The target was a VRR-NUC domain-containing protein from Bacillota, with this sequence: MRERDVESYLKTNIERIGGMCLKFVSPGKSGVPDRICLLPNGRQFFVELKAPGKKLTALQRKVKKQFMQLGHTVFVADCKKEVDEIIDYVTGRWPE

The starting nanobody, numbered sequentially rather than by an antibody scheme, was: EVQLVESGGGVVQPGGSLRLSCAASGFTISDASMAWYRQAAGIERELIASIYFDGSIDYVDSVKGRFTISRDNSENTMYLQMNSLRAEDTGLYYCARTLGYSYIIAYWGQGTLVTVSS

This is the structural model for those sequences.
Amino acid sequence: MRERDVESYLKTNIERIGGMCLKFVSPGKSGVPDRICLLPNGRQFFVELKAPGKKLTALQRKVKKQFMQLGHTVFVADCKKEVDEIIDYVTGRWPE
Amino acid sequence: EVQLVESGGGVVQPGGSLRLSCAASGFTISDASMAWYRQAAGIERELIASIYFDGSIDYVDSVKGRFTISRDNSENTMYLQMNSLRAEDTGLYYCARTLGYSYIIAYWGQGTLVTVSS
Repeated sequence: MRERDVESYLKTNIERIGGMCLKFVSPGKSGVPDRICLLPNGRQFFVELKAPGKKLTALQRKVKKQFMQLGHTVFVADCKKEVDEIIDYVTGRWPE
Repeated sequence: EVQLVESGGGVVQPGGSLRLSCAASGFTISDASMAWYRQAAGIERELIASIYFDGSIDYVDSVKGRFTISRDNSENTMYLQMNSLRAEDTGLYYCARTLGYSYIIAYWGQGTLVTVSS
């Protein structure tokens, strides 16, 4: 499974729950997450996509930490299972 | 309701051993990512060991070879076997359910205290 397969799966599943999953680009800052996801009721988060088995670079880890320190969630996904977990988390479908 | 309840902490001399337990309810641990964190006084919680949804296990260097993370799916319980304990291992130990490699914590336990002193 390639990164583009994980990306497509994420986009489809965000759209299925009424959201938008857009490419995120910041010309003035390297290492930003690949996607910004917008959900109903003003919810938003970022997702960094990796090919299976690939880890964040040092720069990506630093940027993720910066976003999280400002209160913005950055998820990481390298497979469909991780995408499923993100969807369950943001929709409140984690087991209570 | 999701609950994570740690137990097994206590006072032990350097070189001693303890086994921590994290009893989970409200979800099934066999296909979840989980981790142990510890917090020494005045320091942020730090990751020490992870078991991922795919069965992969990872340790930080300071505990590698001394600590073993495991789980018993029939008891829905995660364990941390801690051997060759050192004074710097003293702290409050938390189990957590995580979102895999995002390292975002979905649930924390209440913590169990480990004191290593001579």

All structures and all verdicts on binding given here were computed, and none came from an experiment.

The first mutant combined Ile104Arg and Ala106Phe in the nanobody's CDR3, and it ranked lower than the starting design, which remained the current lead. Ile104 had rested against the target's Phe75 and Tyr89, and Ala106 against that same tyrosine. The mutant could not be placed reliably on the target. A charge beside these aromatic rings may have been unwelcome, but its effect could not be separated from the added bulk at position 106.

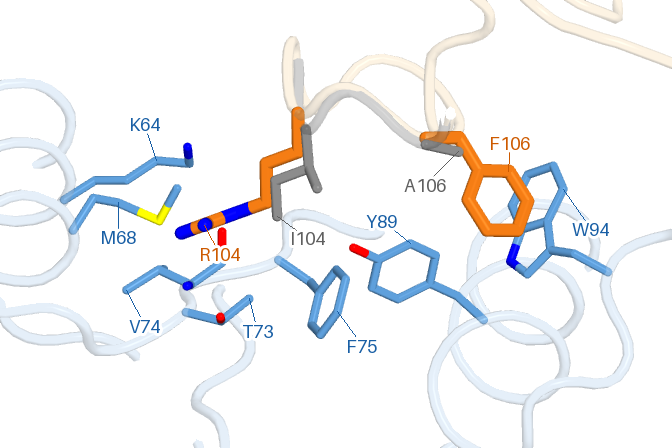
Ile104Arg and Ala106Phe are overlaid on the earlier pose, with old side chains in gray, new ones in orange and target residues, including Phe75, Tyr89 and Trp94, in blue. Only one of the repeated predictions is pictured each time, with dashes for its possible hydrogen bonds; the discussion ignores those that don't recur across predictions.

Arg97Ser, Tyr101Phe and Tyr107His, all in CDR3, together came out behind in the prediction. In the current lead, Arg97 and Tyr107 both leaned on the target's Trp94. Tyr107 also hydrogen-bonded to the target's backbone at Pro95, and the backbone of Tyr101 to the target's Glu82. No dependable model of the new complex emerged, so a loss of cover over Trp94 by the smaller side chains was only a possible explanation.

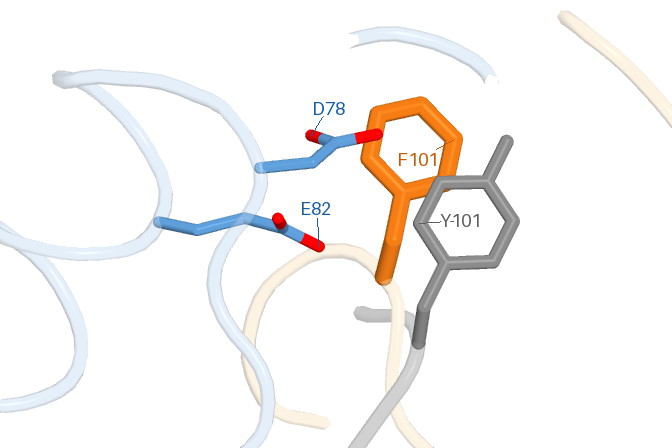
Tyr101Phe is superimposed on the earlier pose beside the target's Asp78 and Glu82.

A mutant carrying Asp31Leu in CDR1, with Arg97Phe and Tyr107Leu in CDR3, was predicted to diminish binding. Asp31 had made a backbone hydrogen bond to the target's Lys81, while the other two residues had lain against the target's Trp94. The new contacts were uncertain, though leucine lacks the hydroxyl that lets a tyrosine side chain form hydrogen bonds.

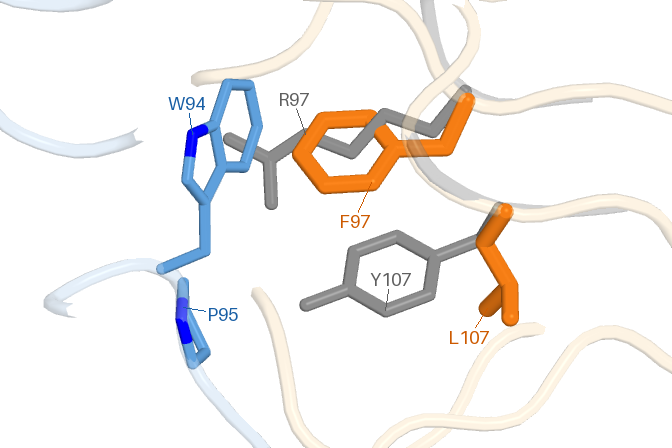
Tyr107Leu and Arg97Phe are laid over the earlier pose near the target's Trp94 and Pro95.

With Gly100Leu alone, in CDR3, the design ranked lower. Gly100 had only grazed the target's Glu82 and Glu85, and the leucine version found no convincing position. Glycine fits tight spaces and allows unusual backbone angles, so the loop may have needed either its small size or its flexibility.

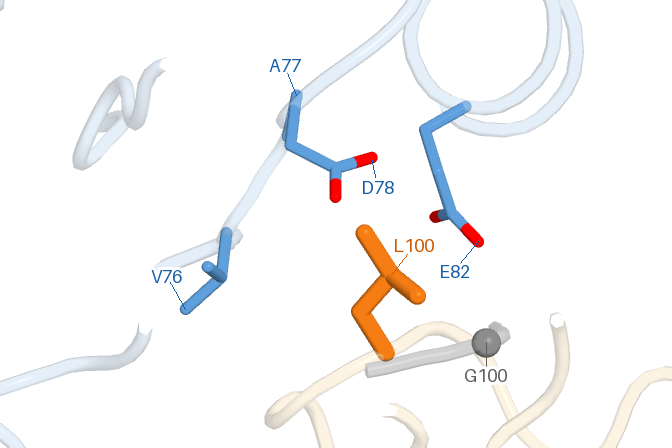
Gly100Leu is shown with the target's Val76, Ala77, Asp78 and Glu82.

Tyr101Lys, one residue further along, came out far ahead in the prediction and became the current lead. The tyrosine had contributed a backbone hydrogen bond to the target's Glu82. Lysine kept that bond, packed against the target's Val76 and formed a salt bridge with its Asp78. Both parts of the side chain appeared to be useful: the hydrocarbon stem could meet a nonpolar neighbour while the positive tip complemented an acidic patch.

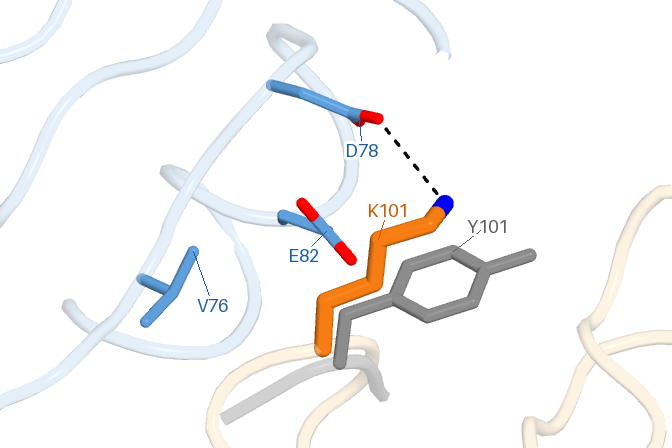
Tyr101Lys appears alongside the target's Val76, Asp78 and Glu82.

Arg97Phe was then tried by itself on this background and was expected to hurt. Arginine and phenylalanine both sat against the target's Trp94, so the contacts did not explain the difference. Arginine's charge may have suited a target surface bearing several acidic residues, and it stayed in the design.

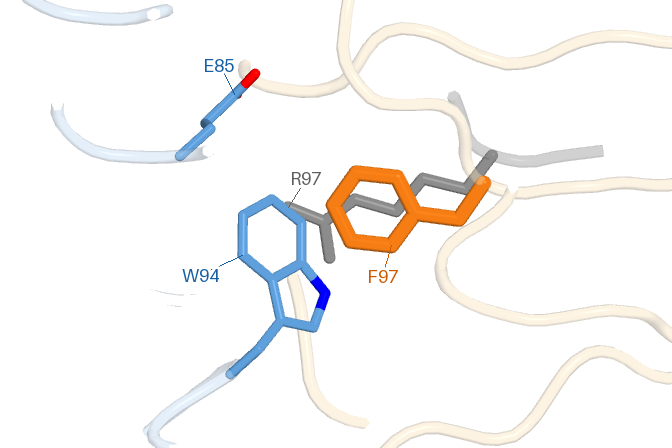
Arg97Phe is drawn with the target's Glu85 and Trp94.

The CDR3 substitution Leu99Arg ranked far lower than the current lead. Leu99 had nestled among the target's Phe75, Tyr89 and Trp94, whereas the arginine mutant yielded no trustworthy arrangement of the complex. A likely reason was the cost of pushing a long, charged side chain into an aromatic hollow, away from water.

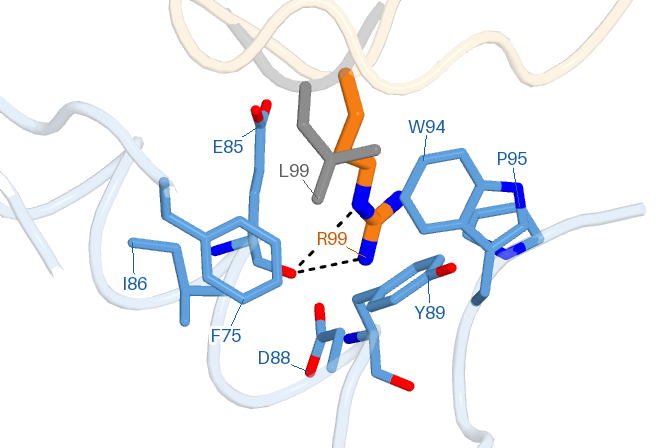
Leu99Arg is seen among target residues including Phe75, Glu85, Tyr89 and Trp94.

Pairing Tyr103Gly with Ala106Ile in CDR3 was predicted to boost binding, and both were carried forward. Position 103 had no lasting contact with the target before or after. Ala106, which by now lay against the target's Trp94, gave way to an isoleucine that offered the same ring more nonpolar surface. Elsewhere, Leu99 gained contact with the target's Glu85, and framework residue Val2 lost its packing against the target's Pro95. Closer packing, a more pliable loop or both could have produced the gain.

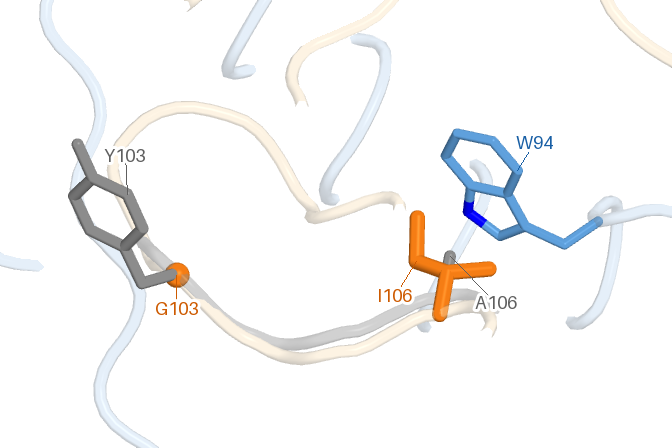
Ala106Ile and Tyr103Gly are shown with the target's Trp94.

When Lys101Tyr was combined with Ile104Glu, the modelled interface deteriorated sharply. Tyrosine still touched the target's Val76, Asp78 and Glu82 and kept the backbone hydrogen bond, but the salt bridge to Asp78 disappeared. Glu104 lay against the target's Thr73, Phe75 and Tyr89, bringing a negative charge to a largely nonpolar surface. Arg97 gained a salt bridge to the target's Glu85, while Phe53 and Leu99 lost the target's Lys81 and Trp94, respectively. Either substitution could have been costly, and neither was kept.

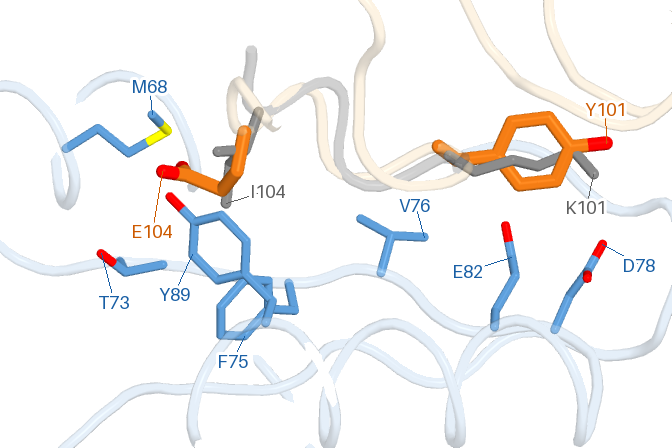
Lys101Tyr and Ile104Glu are pictured with target residues including Phe75, Asp78, Glu82 and Tyr89.

Ser102Arg, also in CDR3, came out far behind in the prediction. The serine had fitted against the target's Phe75, with one hydrogen bond from its backbone to the target's Lys64 and another from its side chain to the target's backbone at Val76. Where the mutant would sit remained unresolved, but arginine was probably too long to stand in for a small hydroxyl so close to the target's strand.

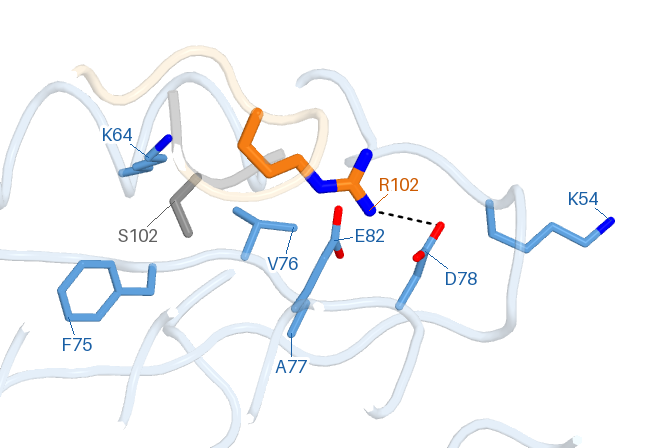
Ser102Arg is displayed near target residues including Lys64, Phe75 and Val76.

The CDR3 mutant with Thr98Ile, Ile106Tyr and Tyr107Trp ranked higher and became the current lead. Neither residue at position 98 engaged the target consistently. Where Ile106 had touched only the target's Trp94, tyrosine reached its Tyr89 and Pro95 as well. Trp107 rested on that proline, replacing the earlier hydrogen bond to its backbone. Arg97 shifted from the target's Trp94 to Pro95, and Leu99 also lost contact with Trp94. Aromatic rings pack well against proline and one another, which may explain the result, although the individual contributions were not separated.

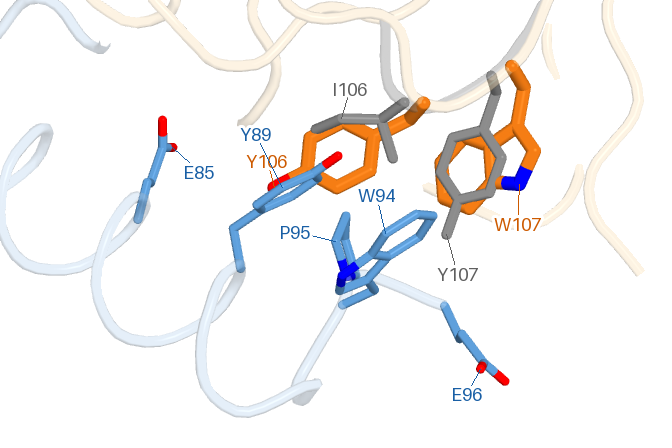
Ile106Tyr and Tyr107Trp are shown with target residues including Tyr89, Trp94 and Pro95.

Leu99Phe was predicted to diminish binding greatly. Leucine had contacted the target's Phe75, Glu85 and Tyr89, and phenylalanine kept the latter two but exchanged Phe75 for Trp94. The disturbance spread: Ile104 traded the target's Tyr89 for Met68, while Phe53 lost the target's Glu85 and Arg97 the target's Pro95. Being hydrophobic was apparently not enough here, and the rigid ring may have fitted less well than the branched leucine, which was retained.

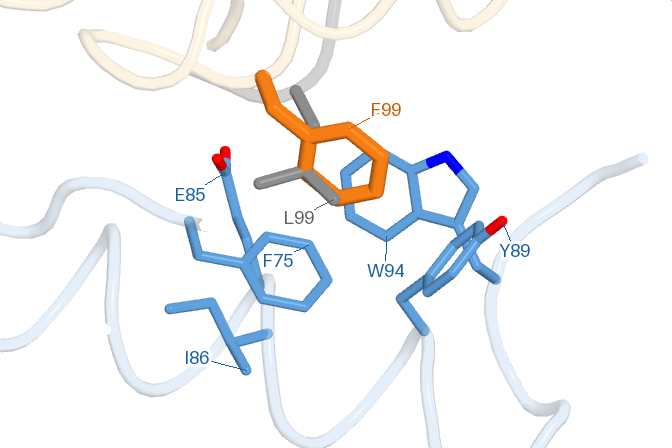
Leu99Phe is drawn among the target's Phe75, Glu85, Ile86, Tyr89 and Trp94.

With Tyr106Trp, the design ranked far lower. Tryptophan held on to the target's Tyr89 and reached its Glu85, but gave up its Trp94 and Pro95. Arg97 also parted from that proline. New contacts from Leu99 to the target's Ile86 and from Ile104 to its Met68 did not compensate, suggesting that a hold on the target's C-terminal loop mattered more than a larger ring.

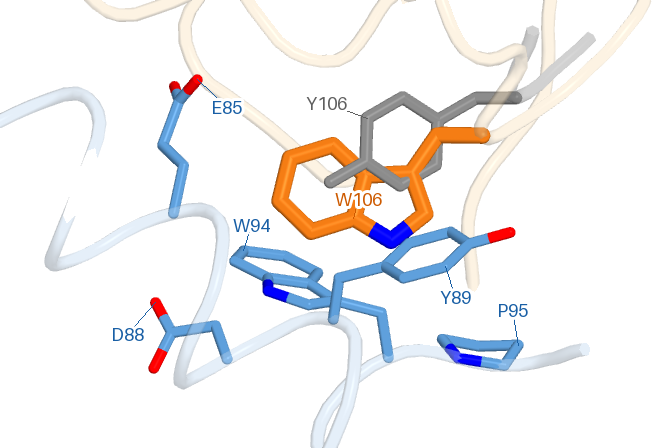
Tyr106Trp appears with the target's Glu85, Asp88, Tyr89, Trp94 and Pro95.

In CDR2, Phe53His came out about level in the prediction, and the current lead kept its phenylalanine. That ring had spanned the target's Cys79, Lys81, Glu82 and Glu85. Histidine covered only Lys81 and Glu82, but added a hydrogen bond to the latter. Lys101 gained a salt bridge to the same glutamate, while the nanobody's Asp54 came close to the like-charged Asp78 of the target. These gains and losses seemed roughly to cancel.

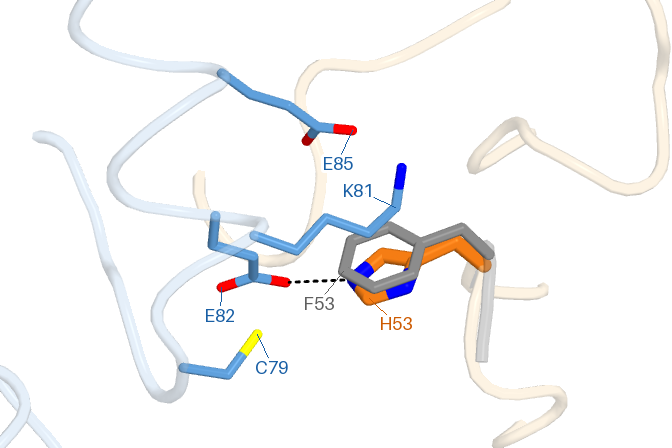
Phe53His is shown beside the target's Cys79, Lys81, Glu82 and Glu85.

Ile104Thr together with Tyr106Phe was expected to hurt considerably. Threonine still met the target's Phe75 and Tyr89, though with a smaller, more polar side chain. Phe106 retained the target's Tyr89 and Trp94 but not its Pro95. Arg97 also left that proline and formed a salt bridge with the target's Glu85, which Phe53 no longer touched, and Leu99 picked up the target's Ile86. Thinner packing at position 104 and the missing hydroxyl at 106 were both plausible causes.

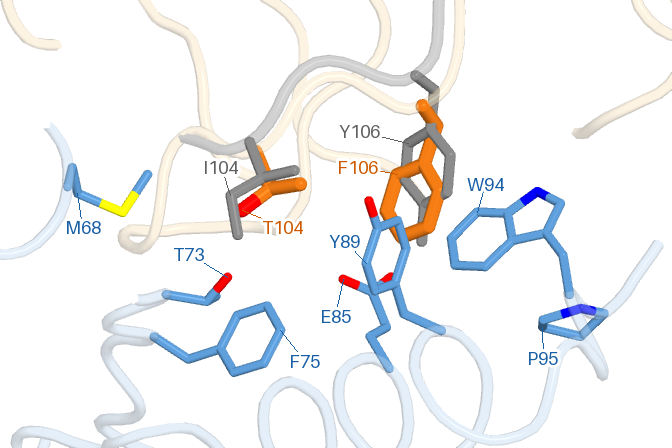
Tyr106Phe and Ile104Thr are pictured with target residues including Phe75, Tyr89, Trp94 and Pro95.

The combination of Phe53Ser and Lys101Tyr fell far behind the current lead in the prediction. In place of phenylalanine's broad contact, serine merely brushed the target's Lys81. Tyr101 stayed against the target's Val76 and Glu82, but lost both the salt bridge to its Asp78 and the backbone hydrogen bond to Glu82. Extra packing by Leu99 on the target's Ile86, and by Ile104 on its Met68 and Thr73, was evidently too little to offset these losses.

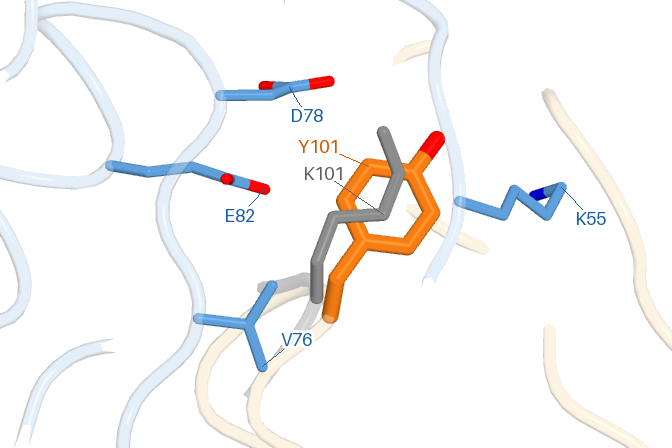
Lys101Tyr is seen with the target's Lys55, Val76, Asp78 and Glu82.

After Ser102Gly, the modelled interface deteriorated markedly. Glycine preserved the backbone hydrogen bond to the target's Lys64, but had no side chain to touch its Phe75 or bond to the backbone of its Val76. Contacts also shifted at the nanobody's Phe53, Arg97, Leu99, Lys101 and Ile104. Taken with the arginine result, this suggested that position 102 needed both a small size and a hydrogen-bonding group.

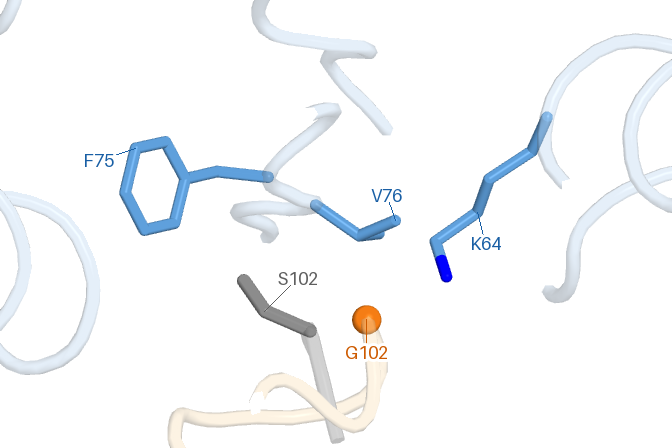
Ser102Gly is displayed next to the target's Lys64, Phe75 and Val76.

Leu99Arg was tried again, now in the remodelled CDR3, and once more ranked far lower. Leucine had been lying against the target's Phe75, Glu85 and Tyr89, and with arginine the complex could not be modelled with confidence. Even with a glutamate nearby, the site appeared to be a poor home for a positive charge.

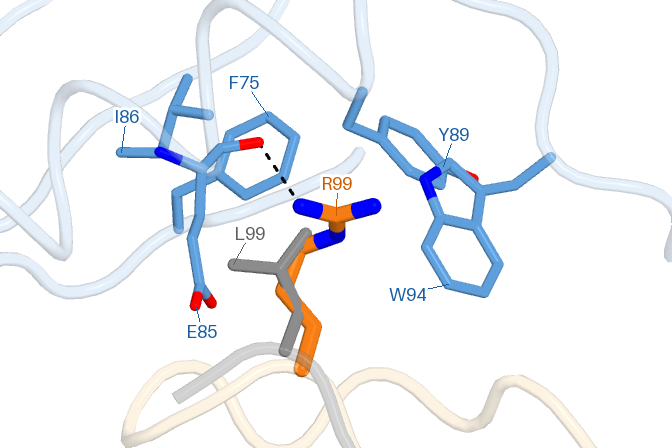
Leu99Arg is drawn with the target's Phe75, Glu85, Ile86, Tyr89 and Trp94.

Tyr106His was predicted to diminish binding substantially and was not kept. Histidine touched the target's Trp94 and hydrogen-bonded to it, but no longer reached its Tyr89 or Pro95. Trp107 lost its contact with that proline too. The added hydrogen bond seemed a poor exchange for the wider surface that tyrosine had covered.

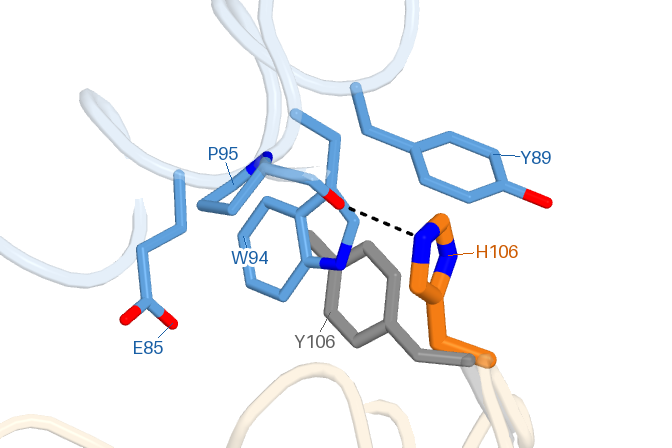
Tyr106His is shown near the target's Glu85, Tyr89, Trp94 and Pro95.

The best design overall carried Thr98Ile, Tyr101Lys, Tyr103Gly, Ala106Tyr and Tyr107Trp. It ranked far higher than the starting nanobody, and its interface was predicted with confidence. Its sequence was: EVQLVESGGGVVQPGGSLRLSCAASGFTISDASMAWYRQAAGIERELIASIYFDGSIDYVDSVKGRFTISRDNSENTMYLQMNSLRAEDTGLYYCARILGKSGIIYWWGQGTLVTVSS

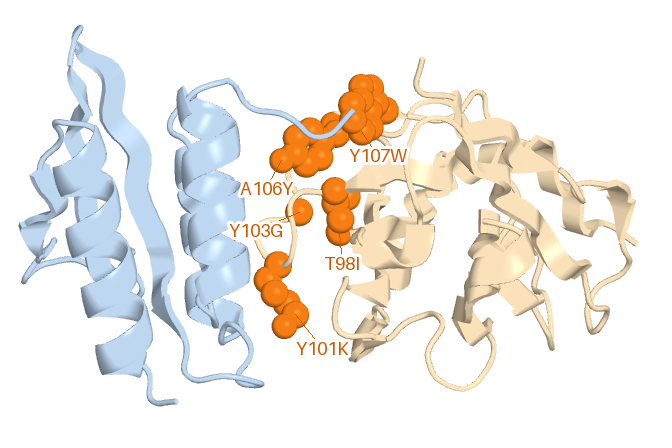
The whole final complex is shown with the target in pale blue, the nanobody in pale orange and the side chains that differ from the start as orange spheres.

The predictions favored a binder that relied mainly on CDR3 and matched its chemistry to each part of the target. At the target's acidic patch around Asp78 and Glu82, they favored lysine at position 101, the only substitution to give a large predicted gain by itself. Beside the target's strand at Phe75 and Val76, they favored a small hydrogen-bonding serine at 102. Over the target's Phe75 and Tyr89, the preference was for branched, nonpolar side chains, Leu99 and Ile104, although position 104 was only ever changed in combination.

At the target's C-terminal loop, the predictions favored tyrosine at 106, which bridged from the target's Tyr89 to its Trp94 and Pro95, supported by the nanobody's Arg97 and Trp107 on the proline. In CDR2, position 53 accepted either phenylalanine or histidine against the target's helix, and the unaltered Asp58 formed a modelled salt bridge with the target's Lys55. The nanobody's Ile98 and Gly103 arrived alongside other substitutions and made no persistent contact, so their own value remained unknown.

The changes to avoid, by these predictions, were a positive charge or an aromatic ring at 99, a bulky leucine at 100, a long side chain or none at 102, and phenylalanine at 97. Mutants that removed the charge at 101 or put a polar residue at 104 also ranked lower. At 106, both tryptophan and histidine fell far behind tyrosine, suggesting that a side chain's shape and reach mattered as well as its chemical class.